Researcher: The target is ribosomal RNA small subunit methyltransferase E. Its site is a patch of helices and loops, and the binder is a nanobody, numbered sequentially rather than by an antibody scheme.

Target: MSASLLRSDEIPDDGGRLVISGPEGKHGAAALRLKPGEGILVGDGAGVLAECEVVSAAGSEVEVVVRSRTEHQAPRPSVTIVQALPKSERSELAVDLATEAGADEIIPWQADRCISRWTGGKDKADKGRQKWQNAARAAAKQARRAFEPPIGELVDTKTLTGMVADWANTSSAVIVLHEEESRAFTDLVANAVGEGIERIVLVVGPEGGVAEHEIEALREAGATPALLGPEVLRTSTAAAVALGAIGALTARWPSSRG

Starting nanobody: QVQLVESGGGLVQAGGSLRLSCAASGSTDDTFLMGWYRQAPGKQRELVATIIRGRYKNYADSVKGRFTISRDNAKNTVYLQMNSLKPEDTAVYYCRHIAAERGYYYDYWGQGTQVTVSS

Predicted structure:
Amino acid sequence: MSASLLRSDEIPDDGGRLVISGPEGKHGAAALRLKPGEGILVGDGAGVLAECEVVSAAGSEVEVVVRSRTEHQAPRPSVTIVQALPKSERSELAVDLATEAGADEIIPWQADRCISRWTGGKDKADKGRQKWQNAARAAAKQARRAFEPPIGELVDTKTLTGMVADWANTSSAVIVLHEEESRAFTDLVANAVGEGIERIVLVVGPEGGVAEHEIEALREAGATPALLGPEVLRTSTAAAVALGAIGALTARWPSSRG
Amino acid sequence: QVQLVESGGGLVQAGGSLRLSCAASGSTDDTFLMGWYRQAPGKQRELVATIIRGRYKNYADSVKGRFTISRDNAKNTVYLQMNSLKPEDTAVYYCRHIAAERGYYYDYWGQGTQVTVSS
Repeated sequence: MSASLLRSDEIPDDGGRLVISGPEGKHGAAALRLKPGEGILVGDGAGVLAECEVVSAAGSEVEVVVRSRTEHQAPRPSVTIVQALPKSERSELAVDLATEAGADEIIPWQADRCISRWTGGKDKADKGRQKWQNAARAAAKQARRAFEPPIGELVDTKTLTGMVADWANTSSAVIVLHEEESRAFTDLVANAVGEGIERIVLVVGPEGGVAEHEIEALREAGATPALLGPEVLRTSTAAAVALGAIGALTARWPSSRG
Repeated sequence: QVQLVESGGGLVQAGGSLRLSCAASGSTDDTFLMGWYRQAPGKQRELVATIIRGRYKNYADSVKGRFTISRDNAKNTVYLQMNSLKPEDTAVYYCRHIAAERGYYYDYWGQGTQVTVSS
């Protein structure tokens, strides 16, 4: 795919025109240097993708005409990533990789062993969440995704445990990635597909791992610890690798029999 | 439209074997799961064995090492070889296919075949 993707919250039907302005328009005009006649994608991050043709691009504005507008369905099963805060220099990388790999939602988790702390005021958590949302937007655009995954509010382990208990009352499978388990991640995914599970929730621990009391609390609430694979993965990589395994074992990825 | 027809059920003594077959008719494009489920009287239907994308086999813990799921690569037929049968394996066994096309899931079930294991 050589076509760039620009964001717009409003995308008209085929034949309609729209002007993309502000930072996104400046990116298209100045950084991408789009020219009349070029094909681009425009997406709303909520399932709509449009193949468009550039009419003009100058200054901080790009005007396009919509050639083909498509509404995509959300992938099934959905995959929610509960991501323990990585070290600050790798924090957005985890979001970038999970988003590229297809995450449908990412929830930041202040696990006990996180080095990074977003606690100490709502402003700090809000700023961290916004940085993650910016990273998710950029990664979704680069990956040409119809859906930008929302970043949830920061949760601590007590809150997460309550959420796991709530998910246990739905068609959800909650899996904690844990290196010292004999239960295979891929077997749990295969079982979830066979049971008709509509949401898979992946809980990814910090660099120092998930504390023993956290594993036990999550297990008691209904989560299942599992070993992803034989290699030890960084917290920033684990979700993306798991998303690949889920894609291969669910209908999220298309069949090649067609 | 897919239709599933099970065969091979019956009465067998403990320790014996049975082979279930499930023939699929119709288009199975985008099929990603084929499998066997069972329901004993008064119990919920449970997964027995599945094949995902023709290759990944998954088994319930209670049947691992005794049951083998397989498929005929040239036909739309899935098998369940059941060895070392126990009275607790007594149930109606259902064949299932799950297909997906353009984001829609299509779930197909057979009528079921009775397996009875006597002491």

How do they meet?

Modeller: The nanobody's CDR1 and CDR2 cover target A190, V193 and the stretch around L249, while CDR3 reaches target Q73 and R76. All structures and effects here are computed predictions, without experimental confirmation. Each design alters the template, the best nanobody so far.

Researcher: Take D to E at position 29, a CDR1 residue with no stable contact. Is binding up, down or flat?

Modeller: Flat, as predicted, so the template stays. E29 only grazes target R257, apparently too little to matter.

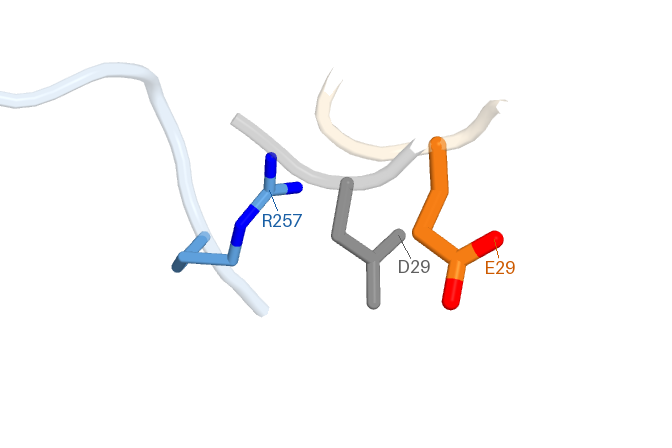
D to E at position 29 beside target R257, with the old side chain gray, the new one orange and target residues blue. Throughout, dashed lines are the polar contacts of just the one model drawn; the text counts only contacts that most of the models share.

Researcher: In CDR3, Y104 packs against and hydrogen-bonds to target Q73. Does Y to E at position 104 make the binder less effective?

Modeller: No, it is predicted to be more effective, and becomes the template. E104 keeps the hydrogen bond without the packing, suggesting that this polar partner needs no ring.

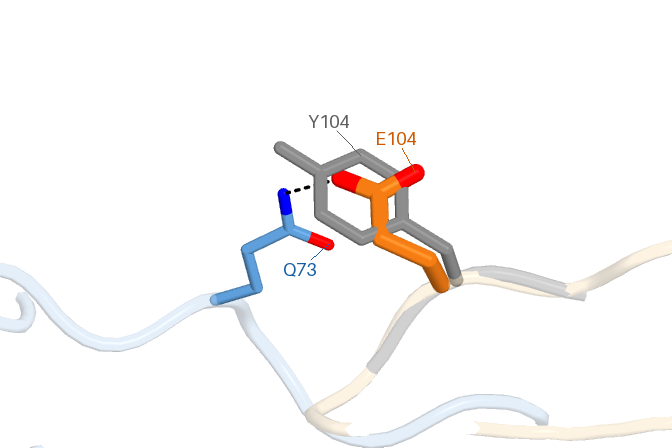
Y to E at position 104, with target Q73.

Researcher: CDR1's F32 rests on target V193, T250 and A251, and E104 bonds to target Q73. How does F to Y at position 32 with E to H at position 104 rank against the template?

Modeller: The template is predicted to bind far more strongly. The variant has no reliable pose, so contacts cannot explain the loss.

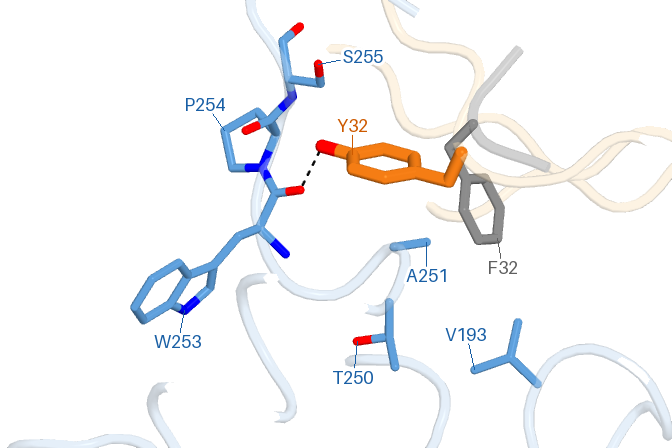
F to Y at position 32, near target V193, T250 and A251.

Researcher: D30 has no stable contact. CDR2's R53 hydrogen-bonds to target S255 and the backbone of A248, T250, W253 and P254, and CDR3's R96 to target G194's backbone. With D to M at position 30, R to V at 53 and R to H at 96, would binding stay the same?

Modeller: No, predicted binding falls sharply, and the pose is uncertain. Valine's side chain cannot donate hydrogen bonds, which may contribute, but no replacement is isolated.

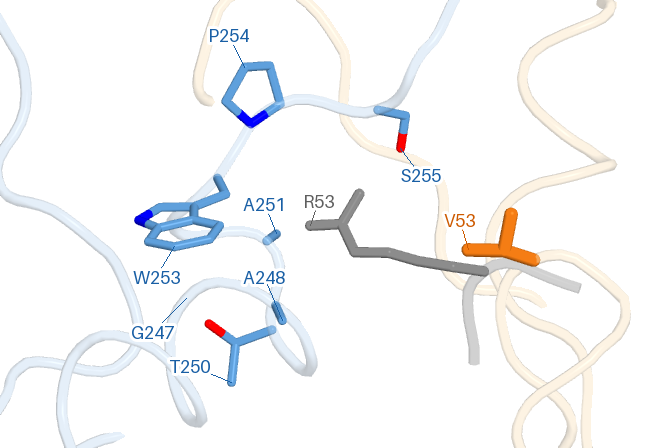
R to V at position 53, overlaid on the earlier pose, near target A248, T250 and W253.

Researcher: L33 touches target V193, while Y105 lies against target R76 and A251 and bonds to R76's backbone. Up, down or flat after D to T at position 30, L to G at 33 and Y to K at 105?

Modeller: Far down in the prediction, with no dependable placement. Lost hydrophobic packing is one possible cause.

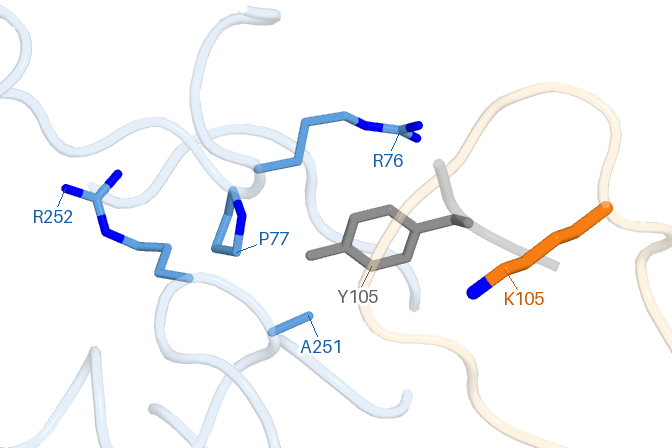
Y to K at position 105, overlaid on the earlier pose, near target R76 and A251.

Researcher: F32 and L33 both meet target V193. Do F to Y at position 32 and L to Y at 33 make the binder less effective?

Modeller: Yes, expected binding is much weaker. No trustworthy pose emerges, so crowding by the larger, more polar tyrosines is only a guess.

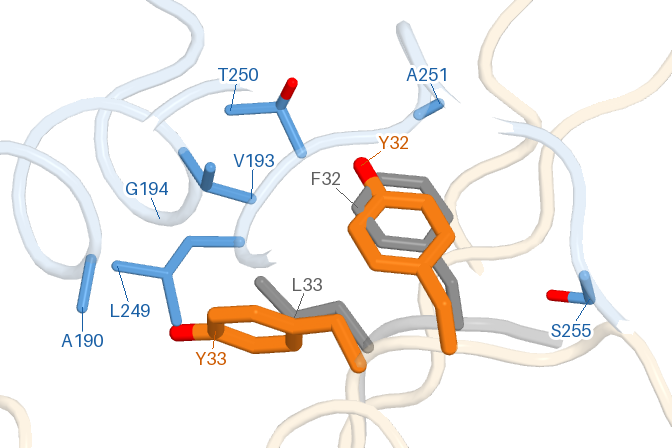
F to Y at position 32 and L to Y at 33, near target V193, G194 and T250.

Researcher: CDR2's N58 sits against target A190, and E104 bonds to target Q73. Which is stronger, the template or a design with N to S at position 58 and E to Q at 104?

Modeller: The template, by prediction. S58 only brushes target D187 and A190, and Q104 hardly meets target Q73. Either loosened contact could be responsible.

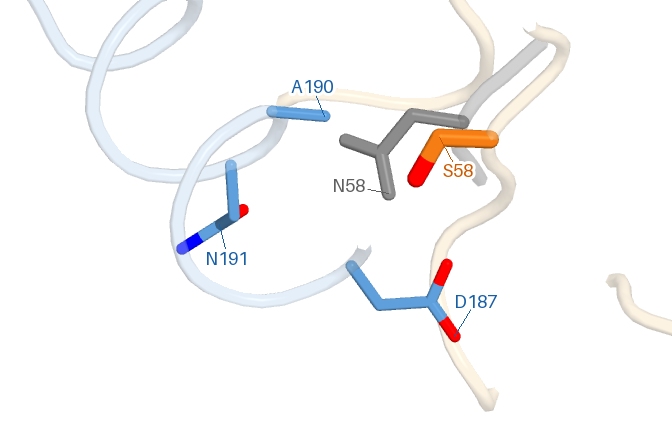
N to S at position 58, with target D187, A190 and N191.

Researcher: D30 has no steady partner, L33 touches target V193, and R53 bonds along the target backbone. Would binding hold with D to N at position 30, L to F at 33 and R to H at 53?

Modeller: No, modelled binding drops greatly. N30 stays free, F33 meets target V193 and G194, and N58 gains a bond to target N191. But H53 loses the bonds to target A248 and P254, and binder L47, I52 and Y56 also shed contacts. Histidine may be too short, or phenylalanine may displace its neighbours.

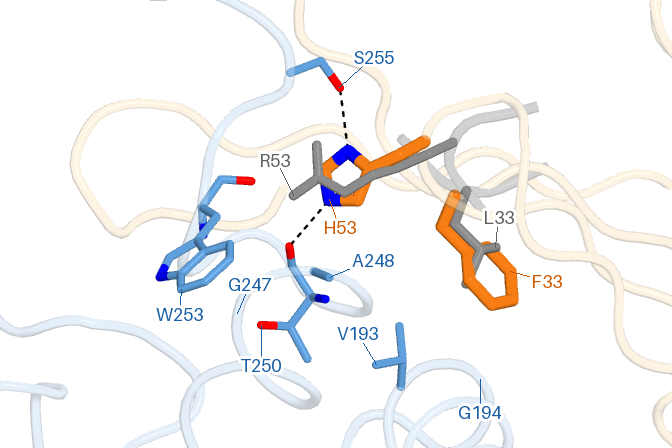
R to H at position 53 and L to F at 33, near target V193, T250 and W253.

Researcher: CDR3's G103 grazes target Q73, while F32 and R53 hold the region around target T250. Up, down or flat after F to Y at position 32, R to M at 53 and G to L at 103?

Modeller: Steeply down, by prediction, with no settled pose to explain it. Each design with Y32 or without R53 fares badly, though always alongside other replacements.

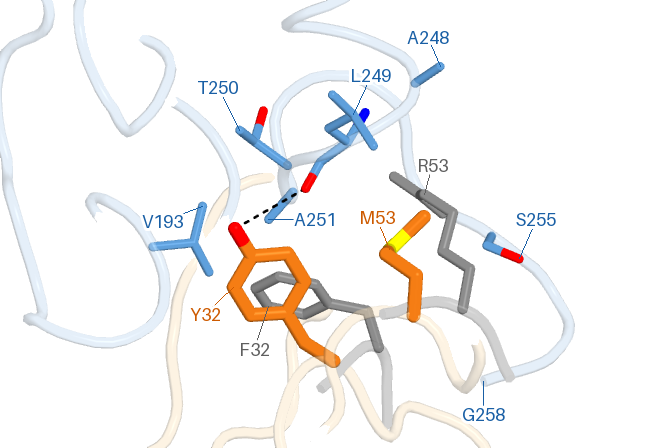
F to Y at position 32 and R to M at 53, near target V193, A248 and T250.

Researcher: D30 and T31 lack stable contacts, and N58 touches target A190. Do D to G at position 30, T to I at 31 and N to Y at 58 weaken binding?

Modeller: No, predicted binding improves, and all three enter the template. Y58 spreads over target D187, A190 and N191 and hydrogen-bonds to N191, although I52 leaves target V193. G30 and I31 have no steady partners, so the ring covering the helix is a plausible but unisolated cause.

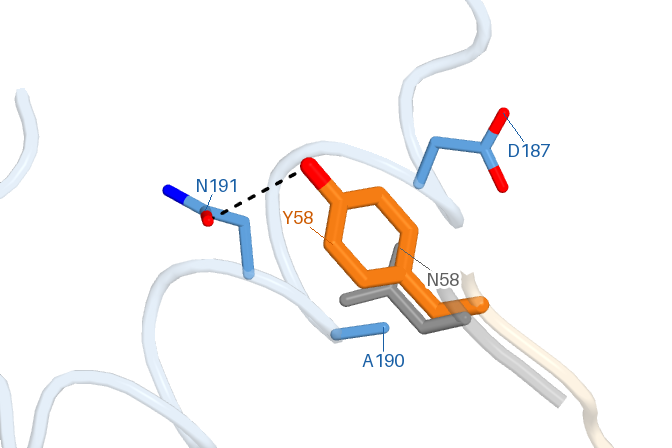
N to Y at position 58, with target D187, A190 and N191.

Researcher: With Y58 on that helix and F32 against target V193, T250 and A251, how do F to I at position 32 and Y to G at 58 together rank?

Modeller: The template is expected to bind far more strongly. The variant cannot be placed reliably. Glycine removes the ring, and branched isoleucine may fit poorly.

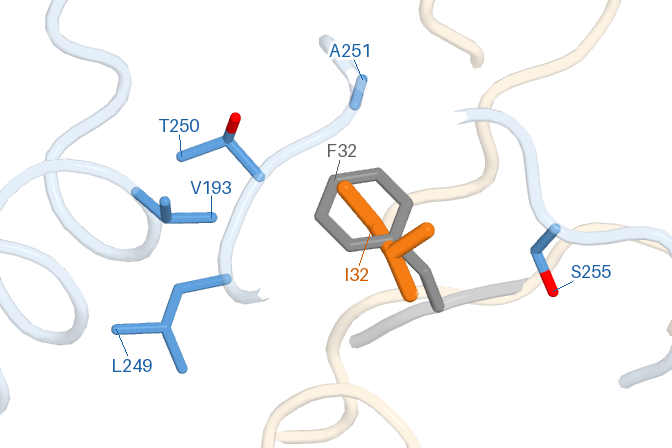
F to I at position 32, near target V193, T250 and A251.

Researcher: G103 skims target Q73, and Y105 holds target R76 and A251. If G to W at position 103 and Y to H at 105 were the only differences, would binding be unchanged?

Modeller: No, computed binding decreases. W103 packs against target Q73 and H105 still engages target R76 and A251, but E104 loses its bond to Q73. The bulky tryptophan may cost more than its packing returns.

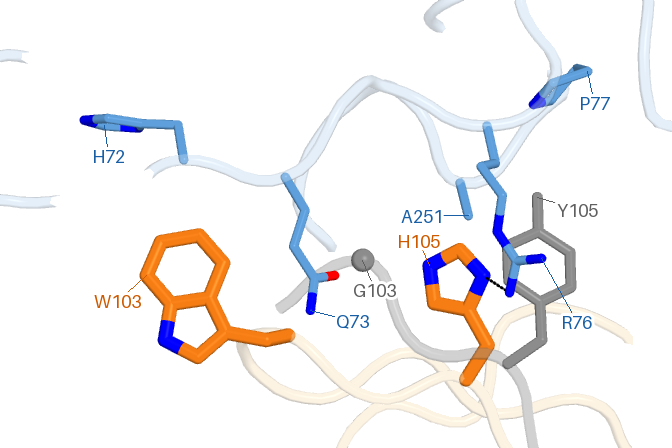
Y to H at position 105 and G to W at 103, near target Q73, R76 and A251.

Researcher: F32 and Y105 share target A251, with F32 also on target V193 and T250, and Y105 on target R76. Up, down or flat after F to L at position 32 and Y to T at 105?

Modeller: Up, in the prediction, and both are kept. L32 retains target T250 and A251, T105 merely brushes A251, and E104 loses its bond to target Q73. Meanwhile binder I52, R53 and A100 gain packing on target V193, A248 and A251, respectively. Smaller side chains may let their neighbours settle closer.

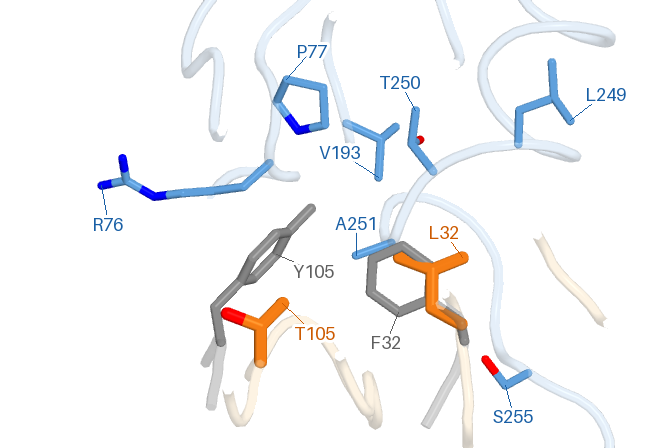
F to L at position 32 and Y to T at 105, near target R76, T250 and A251.

Researcher: In this template, D29 forms a salt bridge with target R257, and A100 rests on target A251. Do D to E at position 29 and A to L at 100 make the binder less effective?

Modeller: Yes, far less by prediction, with no credible pose. Since E29 is neutral in the starting design, crowding by leucine seems likelier, though position 29 now has a salt bridge to lose.

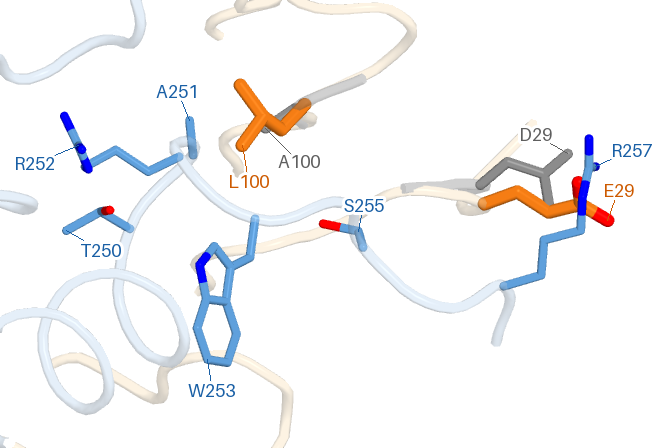
A to L at position 100 and D to E at 29, overlaid on the earlier pose, near target A251 and R257.

Researcher: Which design is best overall?

Modeller: The one carrying G30, I31, L32, Y58, E104 and T105. Its interface is confidently modelled, and its predicted binding is far better than the start's.

Its sequence: QVQLVESGGGLVQAGGSLRLSCAASGSTDGILLMGWYRQAPGKQRELVATIIRGRYKYYADSVKGRFTISRDNAKNTVYLQMNSLKPEDTAVYYCRHIAAERGETYDYWGQGTQVTVSS

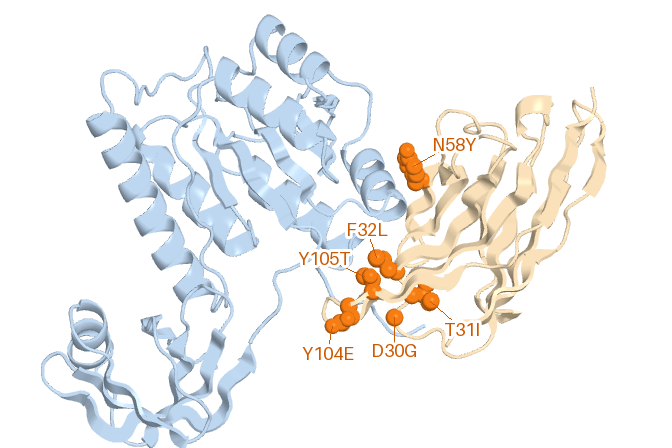
The whole final complex, target pale blue and binder pale orange, with side chains that differ from the start as orange spheres.

Researcher: What does this target want from a binder?

Modeller: The predictions favor an interface centred on CDR2: arginine at 53 bonding to the target backbone around T250, hydrophobic I52 against target A190, V193 and L249, and tyrosines at 56 and 58 packing and hydrogen-bonding along the target helix from T186 to N191. Binder Y37 and R96 bond to target G194's backbone, while acidic D29 and D61 pair with target R257 and R183.

Around target V193 and A251, they favor modest side chains: leucines at 32 and 33, alanine at 100 and threonine at 105. They disfavor replacing R53, tyrosine or isoleucine at 32, glycine or aromatics at 33, tiny residues at 58, and bulk at 100 or 103, although each warning rests on combined replacements.